# Fitting a nanobody to a mixed surface on OhrR

A surface that mixes hydrocarbon with charge poses a chemical problem: its nonpolar parts benefit from being covered, while its polar groups need replacement partners for any water they lose. The site considered here, on the Limnobacter hydroperoxide stress response regulator OhrR, is such a surface, built from helices and loops.

Target sequence: MKFENPLALENQLCFSLYATSLAITQVYKPMLAALGLTFPQYLVMLILWKEDGVSLISIARQLGQQPGALTPVIKRMAEQGLLTRNRSSADERQLQIYLTETGKAIREQVVHVQSCVFEKCGMSPEELLRLKGELDELRDRLLEDTP

Starting nanobody: QVQLVESGGGPVEAGGSLRLSCAASGRTSSIVRMAWFRQAPGKEREFLSVLFLKVNTTSIADSVKGRFTMSRDPAKITVYLQMNGLKPEDTAVYYCAAVVRVLLPGGDDYDNTRDWGQGTQVTVSS

Computed backbone of the complex, before any changes:
């Protein structure tokens, strides 16, 4: 397949992914701020709401981030009373992260955020699931053979 | 930063009721949520309830659901904890907390901090 101008910004898949990520983050931000969350904190919460007591390294891996980049996010969440950190005896980077009751309580409030975001997308549930599936498959192919 | 002052504690007999108040002052427009905690002697602070001020909703810990209710004064930043059916194991210092949104240097991102009140003693006699 050829694009008429293969170097034009509007023809770049990388730009479409980048710009879409920024746009959806901006939709989330004001609603999350009303709950006292930043977007990175929200992603951490999604992991913990599924499985409590996971390591910082596991959270970083799931988010595609280095543990060092996640450490200040987790520290601030602990200071806000959303989670607690229990250190592994051997390695600080192997902190086990647990939700507090406050962190668990926020889960019920997030349902309204998701409903608003779905409405803003203007797509049917079937269209959204198809898009997510295509993006997930692309991500898996791009990460193939990554150590 | 906000200042939080709890009141309404004191002695009460088992089965009785108390209403705690927490009045906030200072940068109250920056508060995103307020919460009640308690701490019995020798124990860690226990979460009881949270109010999300910007969306005006509450959540109550399972351990006190059905007995405790959190509410607010719509005219000012004062939150209440209504405690019914009190038991001796409810004896503790009760604390109010507020999470405050703080704009980071540069002005295009923010963080949150948590401020605590001094606490009010609740003593439930059997």

Numbering runs sequentially along each chain and follows no antibody scheme. All structures and binding outcomes here are computed, and none has been tested by experiment.

Initially, the nanobody's CDR1 meets target L35 and G36, its CDR2 reaches A34, L35, I106 and Q109, and its CDR3 touches G36, R76 and Q80. Each candidate mutates the best design so far, called the reference, and is compared with it.

## Candidate 1: R33Y

Predicted affinity after R33Y stands above that of the starting design. In CDR1, arginine hydrogen-bonds to the backbone of target L35 and G36. Tyrosine gives up those bonds and rests against target T102, while binder V32 gains contact with target L35 and framework F47 with target A105. The closer nonpolar fit seems to outweigh the lost bonds. This becomes the reference.

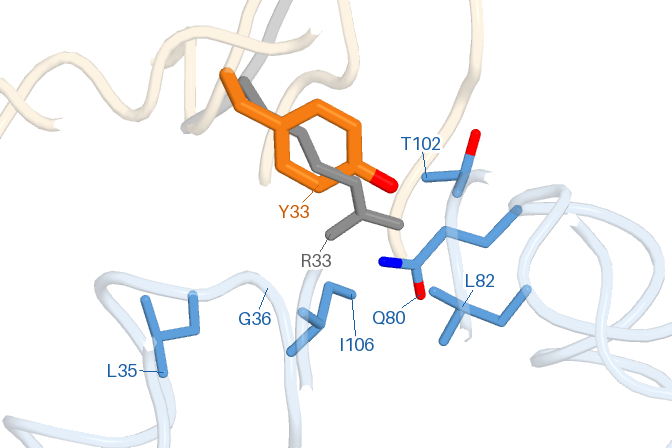
R33Y near target L35, G36 and T102, with the old side chain gray, the new one orange and target residues blue. Dashes in these pictures mark polar contacts in a single prediction; the text goes by what most predictions agree on, which may be fewer bonds.

## Candidate 2: V32W + Y33R + F52I + R101I

Once these mutations are made, the nanobody is expected to grip far more loosely than the reference. No reliable complex emerges. Previously, binder V32 lay against target A34 and L35, Y33 against T102, and CDR2's F52 against L35, I106 and Q109, while CDR3's R101 only grazed A33. Much of the nonpolar contact is reshaped together, so no single cause can be identified.

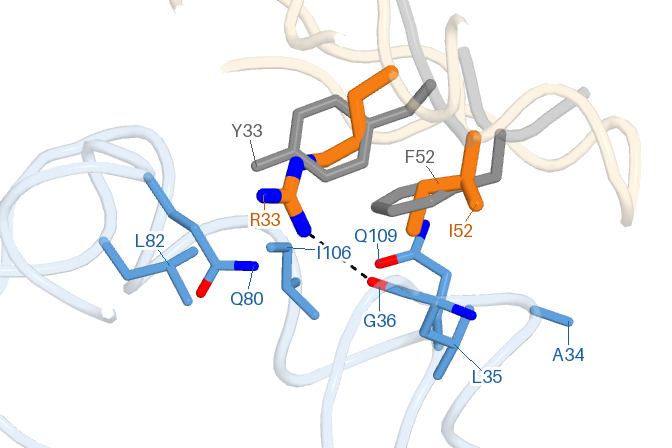
Y33R and F52I near target L35, G36, I106 and Q109.

## Candidate 3: N112F

N112F is likely a large improvement in predicted binding. The CDR3 asparagine touches target Q80 and hydrogen-bonds to the backbone of G36. Phenylalanine spreads across target A33, G36, L37, T38 and Q80, and binder Y110 now leans on target K29. Glycine has no side chain, which plausibly lets a flat ring settle close to the loop. N112F joins R33Y in the reference.

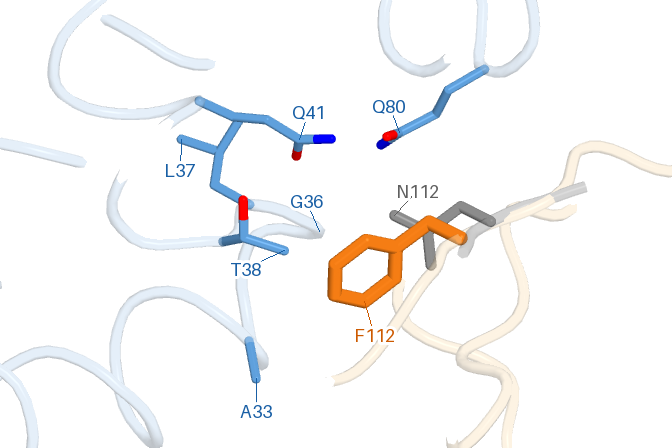
N112F beside target A33, G36, L37, T38 and Q80.

## Candidate 4: Y33Q + F52Y + K54Y + R114Y

If this set goes ahead, the reference is predicted to remain by far the better binder. The candidate cannot be placed with confidence. It replaces binder Y33, now against target L35 and T102, along with K54 on target A34 and R114 at the fringe of Q80 and G81. It also adds a hydroxyl to the ring at binder position 52. Extra polarity near target L35 may be costly, but the effects cannot be separated.

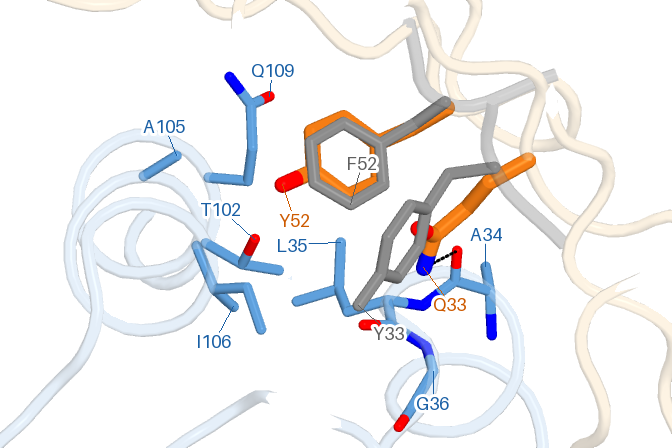
Y33Q and F52Y near target L35, T102, I106 and Q109.

## Candidate 5: V99R + V102L + F112L + R114I

Computed binding after these CDR3 mutations is much weaker, with no dependable binding arrangement. In the reference, binder V99 touches target Q80, R114 brushes it, and V102 has no lasting contact. Leucine may cover the target's G36 loop less well than the F112 ring, although the other mutations could equally be responsible.

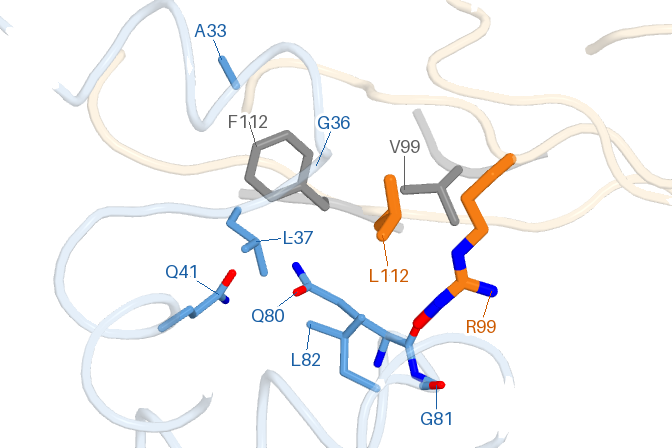
F112L and V99R near target G36, L37 and Q80.

## Candidate 6: V99N

If V99N were made, modelled binding would probably be compromised. Valine's packing against target Q80 gives way to a hydrogen bond with that residue's backbone, and binder R114 gains a bond to target T102. Polar groups must shed water to pair up, so these bonds may not repay the lost packing. The reference stays.

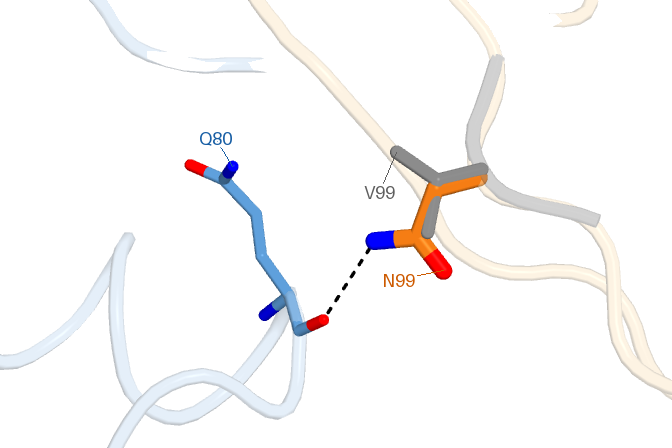
V99N beside target Q80.

## Candidate 7: V55L + V99N + R101L + R114N

Predicted affinity after this combination stands above that of the reference. Binder N114 hydrogen-bonds to the backbone of target Q80, which arginine only brushed. Binder D111 also bonds to Q80, and F112 exchanges its packing on Q80 for a bond from its own backbone.

The other new side chains make only glancing contacts: CDR2's L55 with target L35 and Q109, N99 with G36, and L101 with A33. Better polar pairing around target Q80 may explain the gain, but no mutation can claim it alone. V99N was unfavorable by itself, so it either depends on context or is offset by its companions. All four are carried forward.

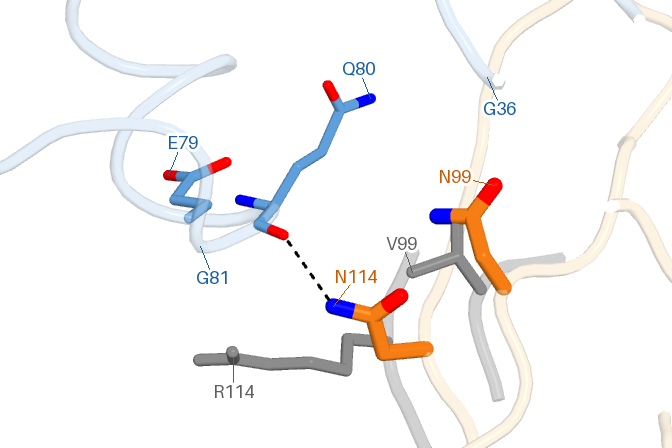
R114N and V99N near target G36, E79, Q80 and G81.

## Candidate 8: F52R

Once F52R is made, the nanobody is predicted to hold the target far more loosely than the reference does. No credible complex is found. Phenylalanine covers target L35, I106 and Q109, and arginine would bring a strongly hydrated charge to this largely nonpolar patch.

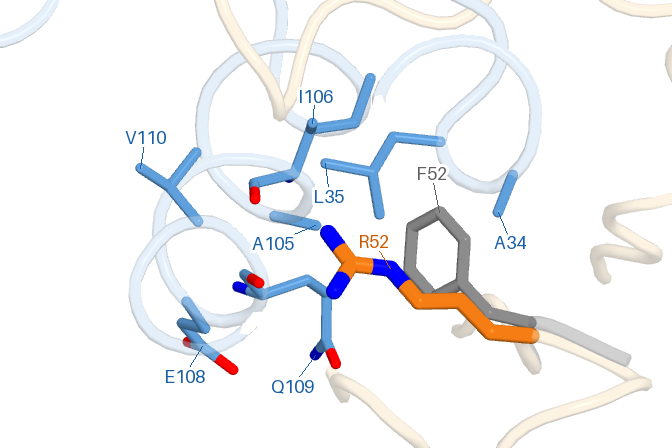
F52R laid onto the earlier design's pose, near target L35, I106, E108 and Q109.

## Candidate 9: F52D

F52D is likely a large setback for predicted affinity, again leaving no trustworthy complex. Aspartate is charged and too short to replace the ring over target L35 and I106. Since both charges fare badly, the patch appears to need nonpolar cover. Binder F52 stays.

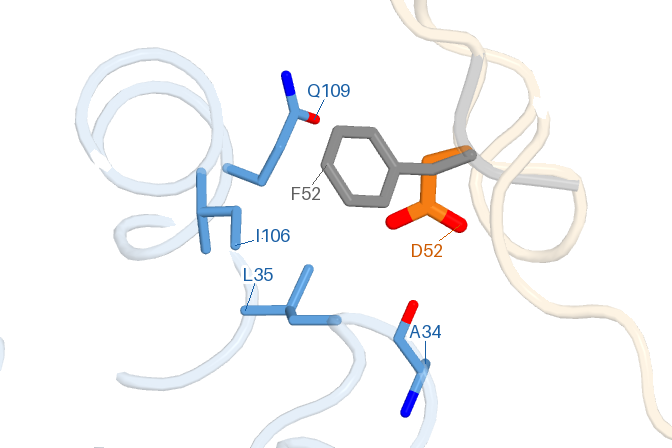
F52D laid onto the earlier design's pose, near target A34, L35, I106 and Q109.

## Candidate 10: L103P

If L103P goes ahead, the reference is expected to be roughly matched as a binder. Neither residue keeps contact with the target, and this part of CDR3 apparently tolerates proline's restricted backbone. The reference is unchanged.

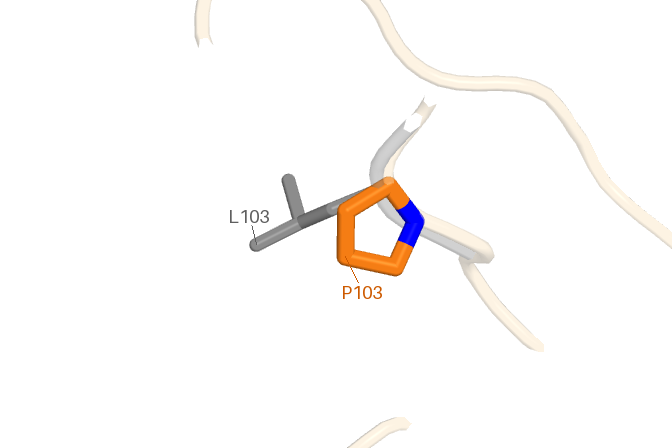
L103P, with no target residue close enough to be drawn.

## Candidate 11: F112Y

Modelled binding after F112Y is weaker. Tyrosine still lies on target G36 and L37 and touches Q80, but loses the contact with A33 and the backbone bonds to R76 and Q80. Binder D108, D109 and Y110 also lose their polar links to target K29, despite new contacts from binder V32 and L55 elsewhere. Accommodating the hydroxyl may shift CDR3, so phenylalanine is retained.

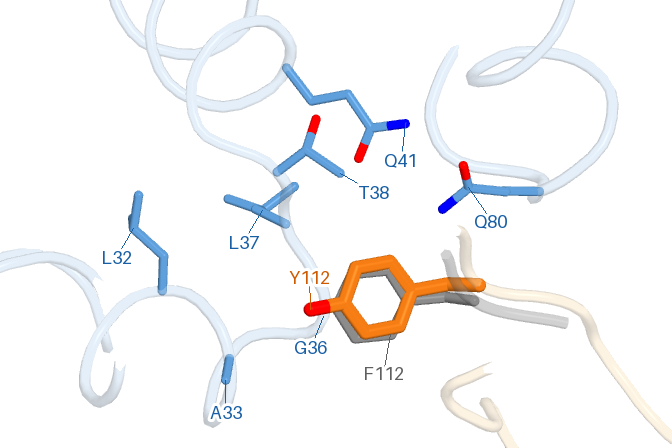
F112Y beside target A33, G36, L37, T38 and Q80.

## Candidate 12: L55V + V102L + L103G + F112L

If these mutations were made, predicted binding would probably be severely compromised. The complex becomes too uncertain to describe. Binder L55 was marginal to the interface, and V102 and L103 had no steady contacts. That makes removal of the F112 ring from target A33, G36 and L37 the natural suspect, though glycine could also loosen CDR3.

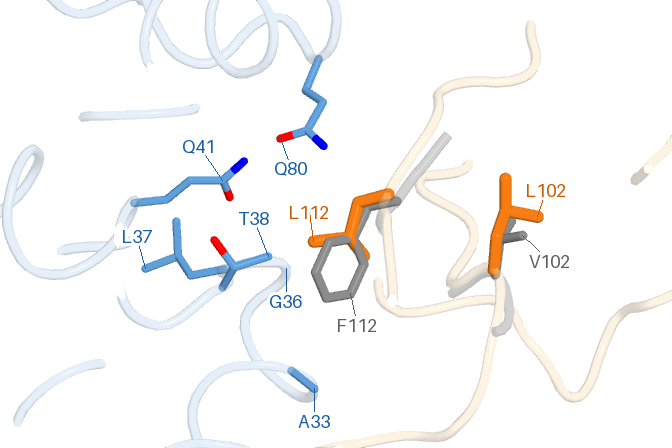
F112L and V102L, with target A33, G36, L37 and T38 drawn.

## Candidate 13: Y110R

Computed affinity after Y110R falls far below that of the reference. The CDR3 tyrosine rests on target K29, A33 and T38 and hydrogen-bonds to the K29 backbone. Arginine only skims these residues, and binder D109 loses its salt bridge to K29. Both the missing ring and a positive charge beside the target's lysine probably contribute. Tyrosine stays.

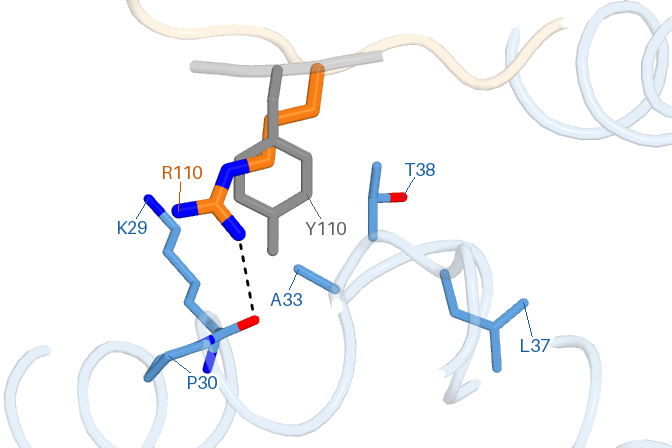
Y110R near target K29, A33 and T38.

## Candidate 14: Y33R + L55V + F112N + N114R

Once these reversions are made, the nanobody is expected to grip much more loosely than the reference. No convincing arrangement is predicted. They remove the rings that meet target T102 and the G36 loop, along with the asparagine bonded to target Q80. The result agrees with the earlier gains without apportioning the loss.

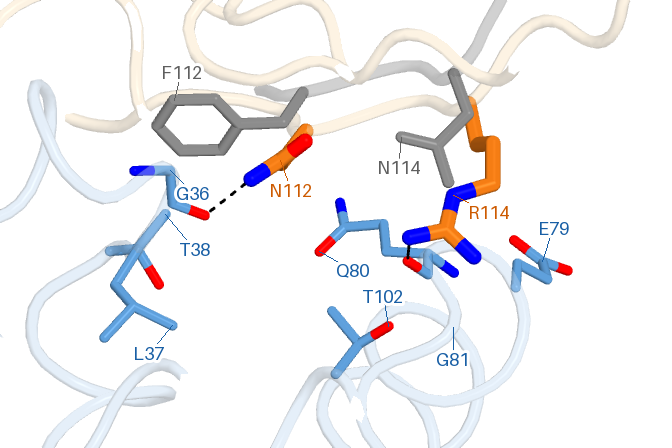
F112N and N114R near target G36, L37, T38 and Q80.

## Candidate 15: V102I

V102I is likely a wash for predicted binding. Neither side chain at this CDR3 position stays in touch with the target, so the extra carbon presumably has nothing to cover. Valine is kept.

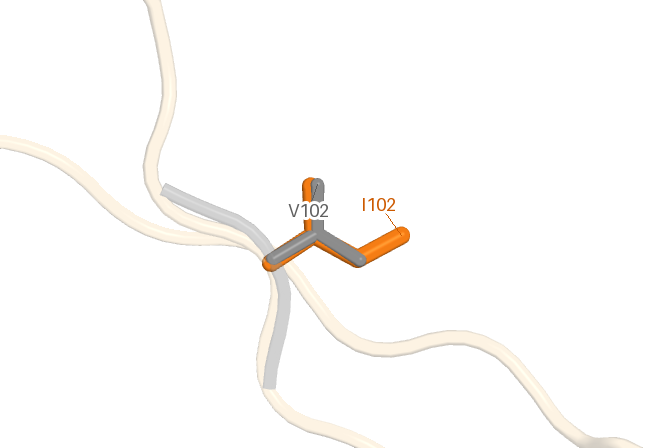
V102I, with no target residue near enough to be drawn.

## What this target wants

The best design is candidate 7, carrying R33Y, V55L, V99N, R101L, N112F and R114N. Its interface is modelled with confidence, and it is predicted to bind far better than the starting nanobody.

Final sequence: QVQLVESGGGPVEAGGSLRLSCAASGRTSSIVYMAWFRQAPGKEREFLSVLFLKLNTTSIADSVKGRFTMSRDPAKITVYLQMNGLKPEDTAVYYCAANVLVLLPGGDDYDFTNDWGQGTQVTVSS

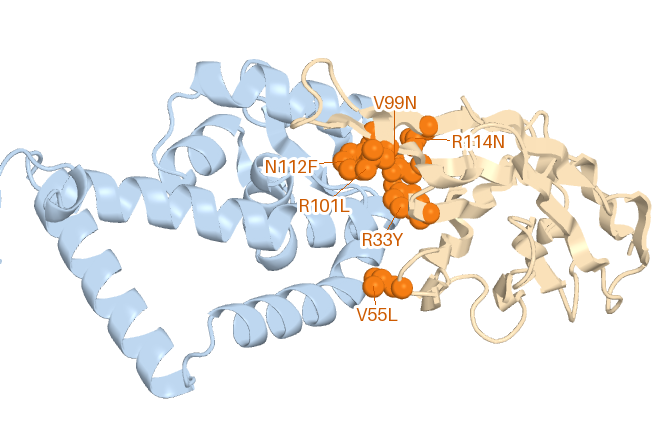
The final complex, with the target pale blue, the binder pale orange and side chains that differ from the start as orange spheres.

The predictions favor aromatic cover of two areas. In one, binder Y33 meets target L35 and T102 while F52 covers L35 and I106, flanked by V32 and F47. In the other, binder F112 lies over target A33, G36 and L37, with Y110 against K29, A33 and T38.

Polar partners complete the favored interface. Binder D109 pairs with target K29, D111 with R76 and Q80, and N114 with the Q80 backbone, while T57 and S59 bond to target Q109 and E108. These roles are inferred from contacts, without individual tests.

The predictions argue against charge at binder position 52, arginine at 110 and even an added hydroxyl at 112. The substitutions tried alone at binder positions 102 and 103 offer no gain, and an extra hydrogen bond does not reliably compensate for lost packing.